Target, Arabidopsis thaliana WD repeat-containing protein 55 (WDR55): MEIDLGANAFGIDFHPSTNLVAAGLIDGHLHLYRYDSDSSLVRERKVRAHKESCRAVRFIDDGQRIVTASADCSILATDVETGAQVAHLENAHEDAVNTLINVTETTIASGDDKGCVKIWDTRQRSCSHEFNAHEDYISGMTFASDSMKLVVTSGDGTLSVCNLRTSKVQSQSEFSEDELLSVVIMKNGRKVICGTQNGTLLLYSWGFFKDCSDRFVDLAPNSVDALLKLDEDRLITGCDNGIISLVGILPNRIIQPIGSHDYPIEDLALSHDKKFLGSTAHDSMLKLWNLEEILEGSNVNSGNASGAAEDSDSDNDGMDLDNDPSKSSKGSKRKTKSKANTLNATNNFFADL

Starting nanobody, numbered sequentially: DVQLVESGGGLVQPGGSLRLSCAASGFTFSRYYVGWFRQAPGKEREFIGAISYSGGSTYYAVSEKGRFTISRDNSKNTLYLQMNSLRPEDTAVYYCAAEKRYFTGYPYEYDYWGQGTLVTVSS

Structure prediction before any mutation:
Amino acid sequence: MEIDLGANAFGIDFHPSTNLVAAGLIDGHLHLYRYDSDSSLVRERKVRAHKESCRAVRFIDDGQRIVTASADCSILATDVETGAQVAHLENAHEDAVNTLINVTETTIASGDDKGCVKIWDTRQRSCSHEFNAHEDYISGMTFASDSMKLVVTSGDGTLSVCNLRTSKVQSQSEFSEDELLSVVIMKNGRKVICGTQNGTLLLYSWGFFKDCSDRFVDLAPNSVDALLKLDEDRLITGCDNGIISLVGILPNRIIQPIGSHDYPIEDLALSHDKKFLGSTAHDSMLKLWNLEEILEGSNVNSGNASGAAEDSDSDNDGMDLDNDPSKSSKGSKRKTKSKANTLNATNNFFADL
Amino acid sequence: DVQLVESGGGLVQPGGSLRLSCAASGFTFSRYYVGWFRQAPGKEREFIGAISYSGGSTYYAVSEKGRFTISRDNSKNTLYLQMNSLRPEDTAVYYCAAEKRYFTGYPYEYDYWGQGTLVTVSS
């Protein structure tokens, strides 16, 4: 099911318990859509949240509020039921704010165009941590709650690990020859996967962040602007050729296509019940893909139904070397980005682990 | 040292054609979306269109469909705008701009701007 938003969306997020999806638009509006299993997608609310692009959106407080971040350097909280402004951090960053993620029940992280990352206490409305590890825009963030560490990727071609307990940048990778655009944690916290502008996925072993331990090059040479964790063995890629794919990690392989847009993918998110995948692209479209139906097809039963890939595996599962999908050539693509990743819908926010 | 320099503007008759160029230096041109805007006197800056890194995808403002063509040559760090079937209302200063993130019609999203070249469509 799909709807024309009337403008490009930067980010989407799903409500943690109801059939609502929020989108932050390039014109500064926040849209809220209600959907159902009958392929109905209806705008429930439109809010002029910001004067410039609304680059990131996240539900907080059990879905009672939405936090938005903007090119106008501000962060805003909006009440879902009324659409009223609840809080406004007018000068949250010195530069355009590209990314938001949920960290704990009472904290969020934001990243800006110049590489600054800030951690906010939503009750006190104050910045509790600031990290300045990067020389270019923040492209993605993901949080490891059991160690209280934030993993950050940047257009400067590096990944950093920010320790929230010590308020220090604990690690930073070597520079790659390419921009890092997206990031997820998989394999029960053992692997960090980064999408790059040239279409390669870089796999880092947790704790060994200087250099990647593996590369997955079977994707077409198109930027991987969005990554979304489906489970500990599978992720969903969104690329600048508009293709959305289900991908297995260790063993590394393309499992099946999920869907497409005619234009570069901007963001991906999962509904609270994981029944729907939401996607936005540079076509002003919001699309919802029924994952249960798509994965129920002939390829779904061969996914990780056995759970064998979840056995306590070592890192010696090598790459899938039988990779022909890299044939399609695509010029390097402008990233958009802003994503932390959207994998951690509000689940992680409420998990507070 | 970032520069975007437009050229090729001038006087042209209604119904005529004109090709604008934008030469880029001081940044990695092939990693940017690049686009054209215009501003008529007393009006706000108006989006014309943008083109992806490789030139594989183009966006155009609805009002420009079919008359204008955007292209790029990354080996020469140059963006082009071919304008056909020109009308008096196309009279404006034309700007090129570069943006790292995506196709956009919003001027505030662009990192770098040229100084502009004047196009006058008049008999």

All structures and outcomes here are computed predictions, not experimental measurements.

## Trial 1

Problem: How does E99Q+T104L, in CDR3, compare with the starting nanobody?

Solution: It is predicted to fare just as poorly. Neither design has a reliable binding position, so there are no contacts to interpret. The start remains the current lead.

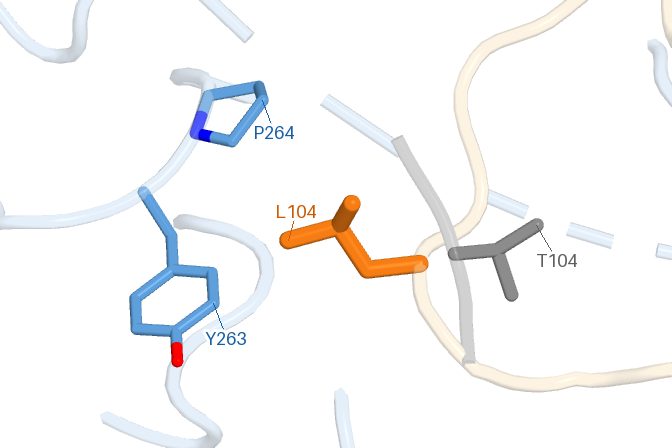
T104L near target Y263 and P264, with the old binder overlaid on the new pose (old side chain gray, new orange, target blue). The close-ups each come from a single predicted structure, whose polar contacts are dashed; some don't hold up in repeat predictions, and the text doesn't count them.

## Trial 2

Problem: Does G35S+Y53R+Y102W, one mutation per CDR, hold the target more tightly?

Solution: Yes, the predicted gain is large, and this becomes the current lead. Binder R53 pairs its positive charge with target D225, hydrogen-bonds to S223 and rests against Q197. Binder W102 lays its broad ring against target F10, R55 and H282, while binder S35 makes no lasting contact. No single mutation can claim the credit.

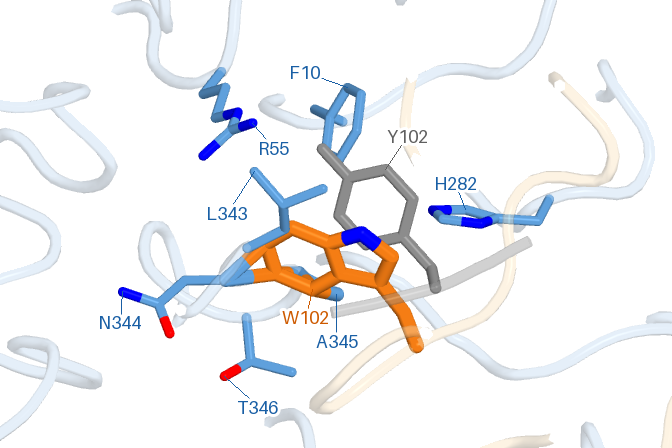
Y102W beside target F10, R55 and H282.

## Trial 3

Problem: Would R31L+R53Y+D111V, spanning all three CDRs, make binding worse or better?

Solution: Far worse, by prediction. The nanobody no longer docks convincingly. Binder R31 had met target E179, and binder R53 target D225, whereas binder D111 had no stable partner. Removing positive charges from this acidic surface is the likely cost.

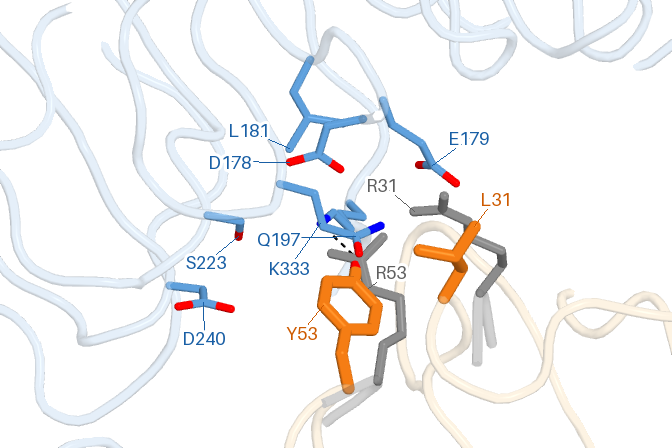
R53Y and R31L near target E179, Q197, S223 and D240.

## Trial 4

Problem: R31Y+S52Y+R101W, adding an aromatic to each CDR, would impair recognition. True?

Solution: True, and severely in the model, which finds no dependable placement. Binder R31 and R101 had leaned on target E179 and Y137 respectively, and binder S52 had grazed target D240. Lost charge or added bulk could be responsible.

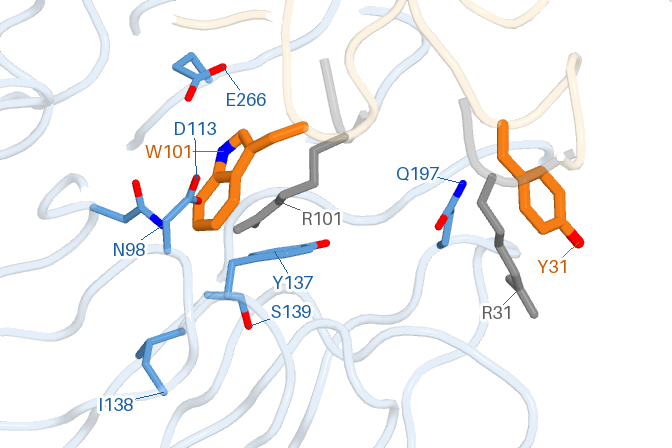
R101W and R31Y near target D113, Y137 and Q197.

## Trial 5

Problem: Could S54T+E99Q+K100R+W102Y+T104I, in CDR2 and CDR3, give a tighter hold?

Solution: Yes, a tighter predicted hold, and all five enter the current lead. Binder R100 keeps lysine's contacts with target D136 and Y137 and adds a salt bridge to E179, plausibly through its broader charged group. Binder Y102 gives up target H282 but still lies against F10 and R55, now hydrogen-bonding to R55 and D113.

The nanobody shifts. Its residue 104 leaves target N8 and I26 for Y263, P264 and H282, taking over contacts from binder F103. Binder R101 gains a salt bridge to target D113. Binder T54 meets target N198 and hydrogen-bonds to the backbone of P221, which serine only brushed. Binder Q99 stays unengaged.

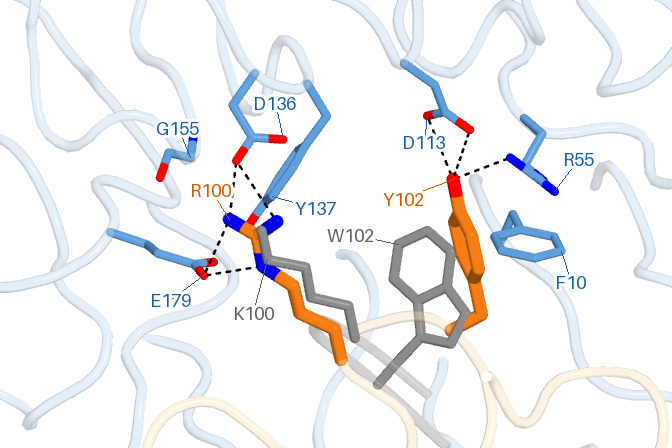
W102Y and K100R among target F10, R55, D113, D136 and E179.

## Trial 6

Problem: How does R31Y+F103R, in CDR1 and CDR3, compare with the current lead?

Solution: It is predicted to underperform badly, with no credible docking. Binder F103 had nestled among target N8, A9, F10, I26, E266 and H282, a partly hydrophobic site that probably suits a ring better than a charge. Binder R31's contacts with target E179 and Q197 also go, so either mutation may be responsible.

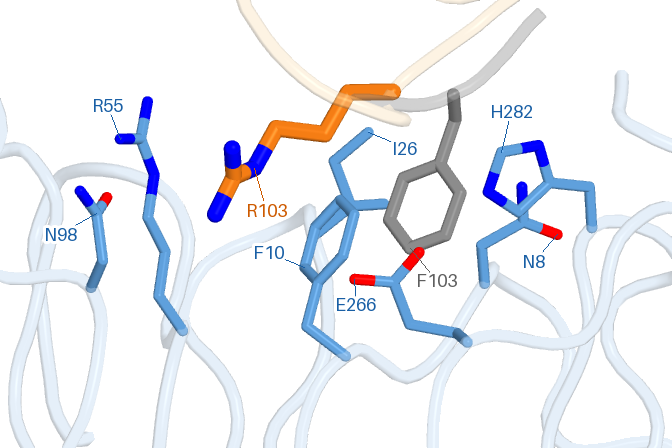
F103R among target N8, F10, I26, E266 and H282.

## Trial 7

Problem: Does the CDR1 variant R31K+Y33W grip more tightly?

Solution: Seemingly not; its predicted grip loosens. Binder K31 keeps target E179 but loses Q197. Binder W33 still covers target D240 and P264 but, lacking tyrosine's hydroxyl, drops the hydrogen bond to D240. Binder R53's bond to target S223 also disappears. These polar losses may outweigh new contacts in CDR2.

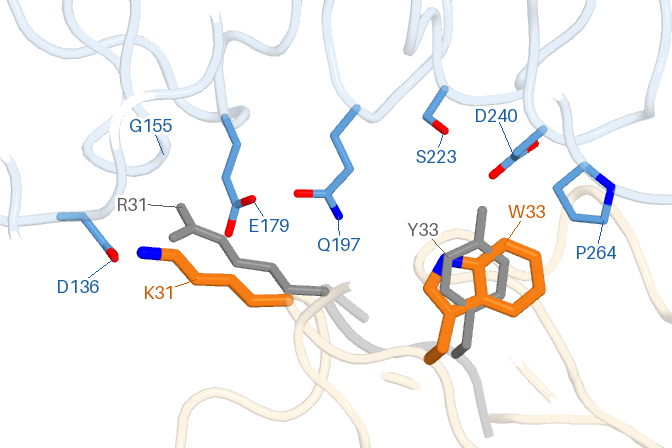
R31K and Y33W near target E179, Q197, D240 and P264.

## Trial 8

Problem: Would G55Y+Y108S, in CDR2 and CDR3, make binding worse or better?

Solution: Much worse, as computed. Binder Y55 reaches target P221 and N222, where glycine had no lasting contact, but the small binder S108 loses tyrosine's contact with target I26. Binder R31, R100 and F103 also lose some packing. Uncovering the target's hydrophobic I26 may contribute, as may replacing a flexible glycine.

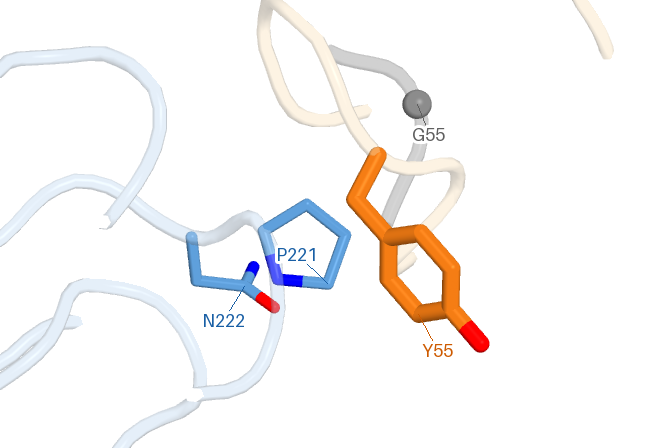
G55Y beside target P221 and N222.

## Trial 9

Problem: Q99Y+Y108S, both in CDR3, would impair recognition. True?

Solution: True; modelled recognition suffers greatly. Binder Y99 merely skims target H282, and binder S108 again leaves target I26. The nanobody moves, bringing its R101 near the similarly positive target R55. The recurring Y108S is a suspect, though it is never tested alone.

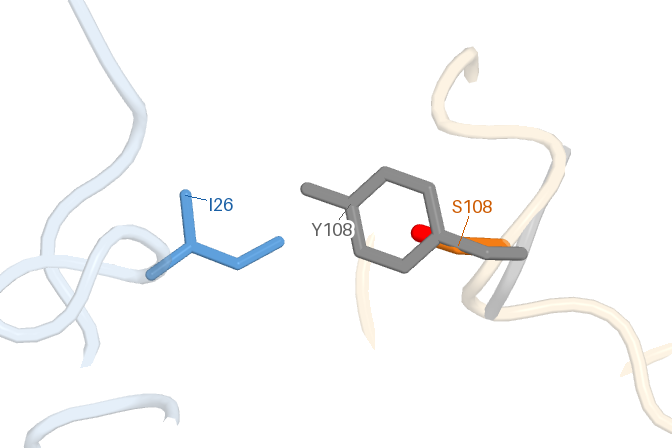
Y108S beside target I26.

## Trial 10

Problem: Could R31K+Y102W+Y108S, in CDR1 and CDR3, tighten the hold?

Solution: No, the predicted hold is far looser. Binder W102 trades tyrosine's contacts with target F10, R55 and D113 for H282 alone. Binder K31 disengages, S108 scarcely reaches target I26, and the shifted binder Y33 loses target D240 and P264. New salt bridges elsewhere apparently cannot compensate.

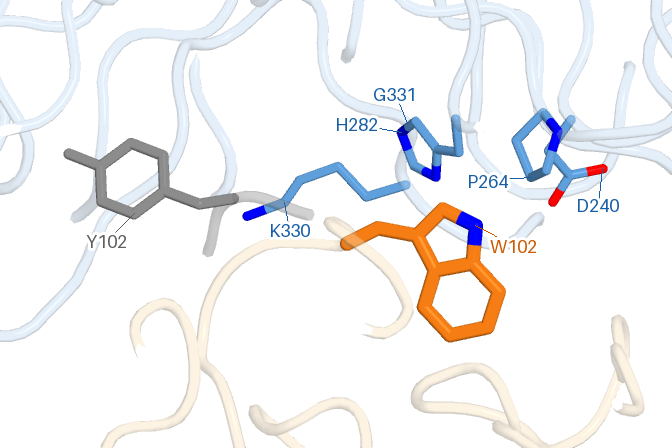
Y102W near target D240, P264 and H282, with the old binder overlaid on the new pose.

## Trial 11

Problem: How does V62D+E109Y, in the framework and CDR3, compare with the current lead?

Solution: It is predicted to do better, and both mutations carry forward. Binder Y109 contacts target I26 as glutamate did, but an uncharged ring plausibly suits that hydrophobic side chain better. Binder D62 drops valine's faint touch on target Y263. The nanobody also repositions, and the two mutations' effects cannot be separated.

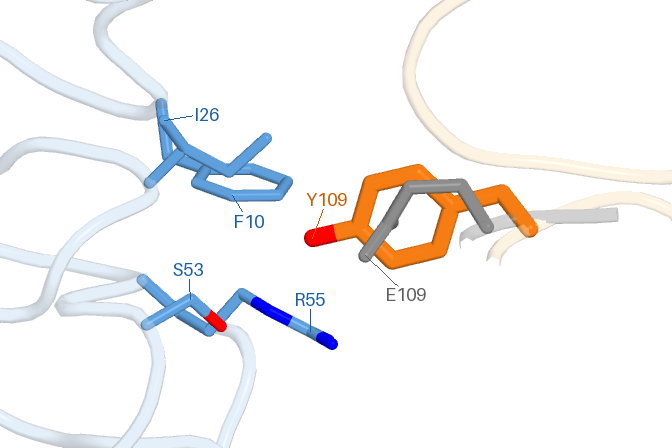
E109Y near target F10, I26, S53 and R55.

## Trial 12

Problem: Does R31K+Y33W+Y108D, in CDR1 and CDR3, hold on more tightly?

Solution: Seemingly not; its computed grip slackens slightly. Binder K31 preserves arginine's hydrogen bond to the target E177 backbone. Binder W33 loses the bond to target D240 but gains P264 as the nanobody shifts. In the current lead, Y108 already lacks a stable partner, which may explain the mild cost.

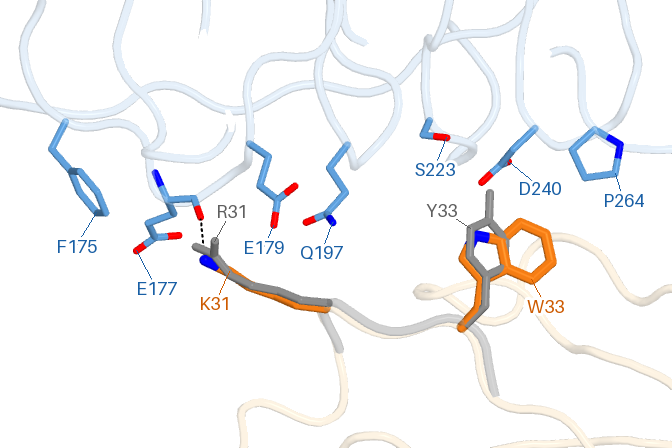
R31K and Y33W near target E177, E179, D240 and P264.

## Trial 13

Problem: Would R31K+Y33W+Y108E, at the same positions, make binding worse or better?

Solution: Neither, by prediction, so the current lead stays. Binder K31 only grazes target E177, E179 and Q197, and binder W33 again exchanges a hydrogen bond for packing. Neither glutamate nor aspartate at binder position 108 engages the target steadily, so its contacts do not explain the small difference from trial 12.

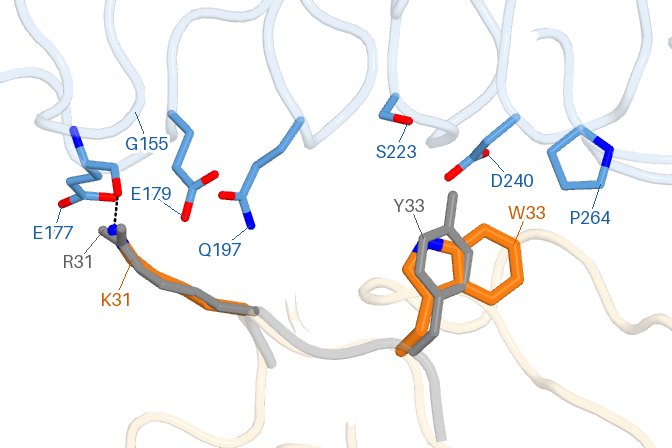
Y33W and R31K near target E177, Q197, D240 and P264.

## Trial 14

Problem: D62V+G105S+Y109E, in the framework and CDR3, would impair recognition. True?

Solution: True, with a large predicted loss. Binder residue 109 leaves target I26 and places a negative charge near target E52. The nanobody shifts, and its Y102 loses target R55. Binder S105 gains target Y263 and new salt bridges form elsewhere, apparently without offsetting the damage.

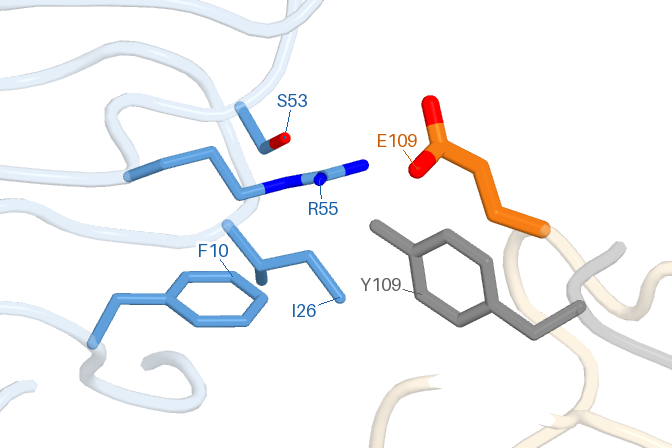
Y109E near target F10, I26, S53 and R55.

## Trial 15

Problem: Could S30K+D62V+Y109E, in CDR1, the framework and CDR3, tighten the hold?

Solution: No, the modelled hold is looser. Binder K30 only brushes target P325 and S328. Binder E109 stays against target I26, but binder Y102 loses target F10 and its hydrogen bond to R55. Undoing trial 11's pair again accompanies a decline, which supports keeping it.

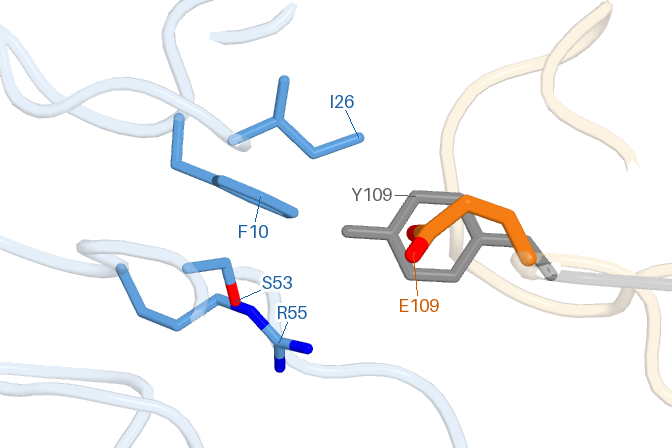
Y109E with target F10, I26, S53 and R55.

## What the predictions favor

The best design comes from trial 11. It carries G35S+Y53R+S54T+V62D+E99Q+K100R+T104I+E109Y and is predicted to bind far better than the start.

Its sequence: DVQLVESGGGLVQPGGSLRLSCAASGFTFSRYYVSWFRQAPGKEREFIGAISRTGGSTYYADSEKGRFTISRDNSKNTLYLQMNSLRPEDTAVYYCAAQRRYFIGYPYYYDYWGQGTLVTVSS

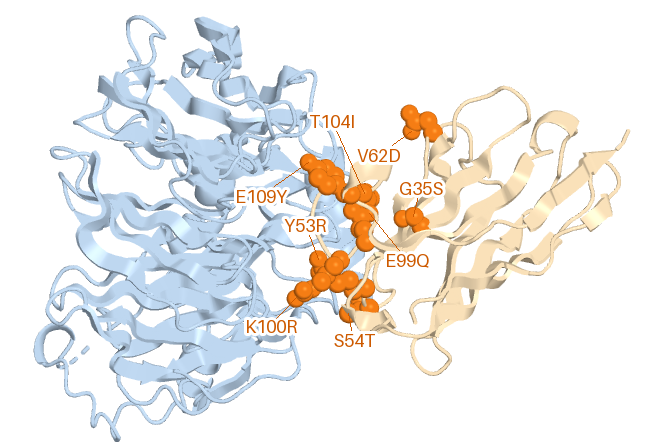
The final complex, with the target pale blue, the binder pale orange and side chains differing from the start as orange spheres.

The predictions favor a CDR3 that combines positive charge with rings, although no mutation is tested alone. Binder R100 pairs with target D136 and E179, and binder R101 with target D113. Binder Y102 offers both a ring and a hydroxyl to target F10, R55 and D113. The aromatic binder residues F103, Y106 and Y109 gather around target I26, while the hydrophobic binder I104 meets target Y263 and H282.

In CDR1 and CDR2, they favor hydrogen-bonding side chains: binder R31, Y33, R53, T54, S57 and Y59 reach target E177, D240, S223, P221, N222 and D240, respectively.

They disfavor combinations that replace the binder's interface arginines with neutral residues, put a charge at F103, or leave neither position 108 nor 109 with a tyrosine against target I26.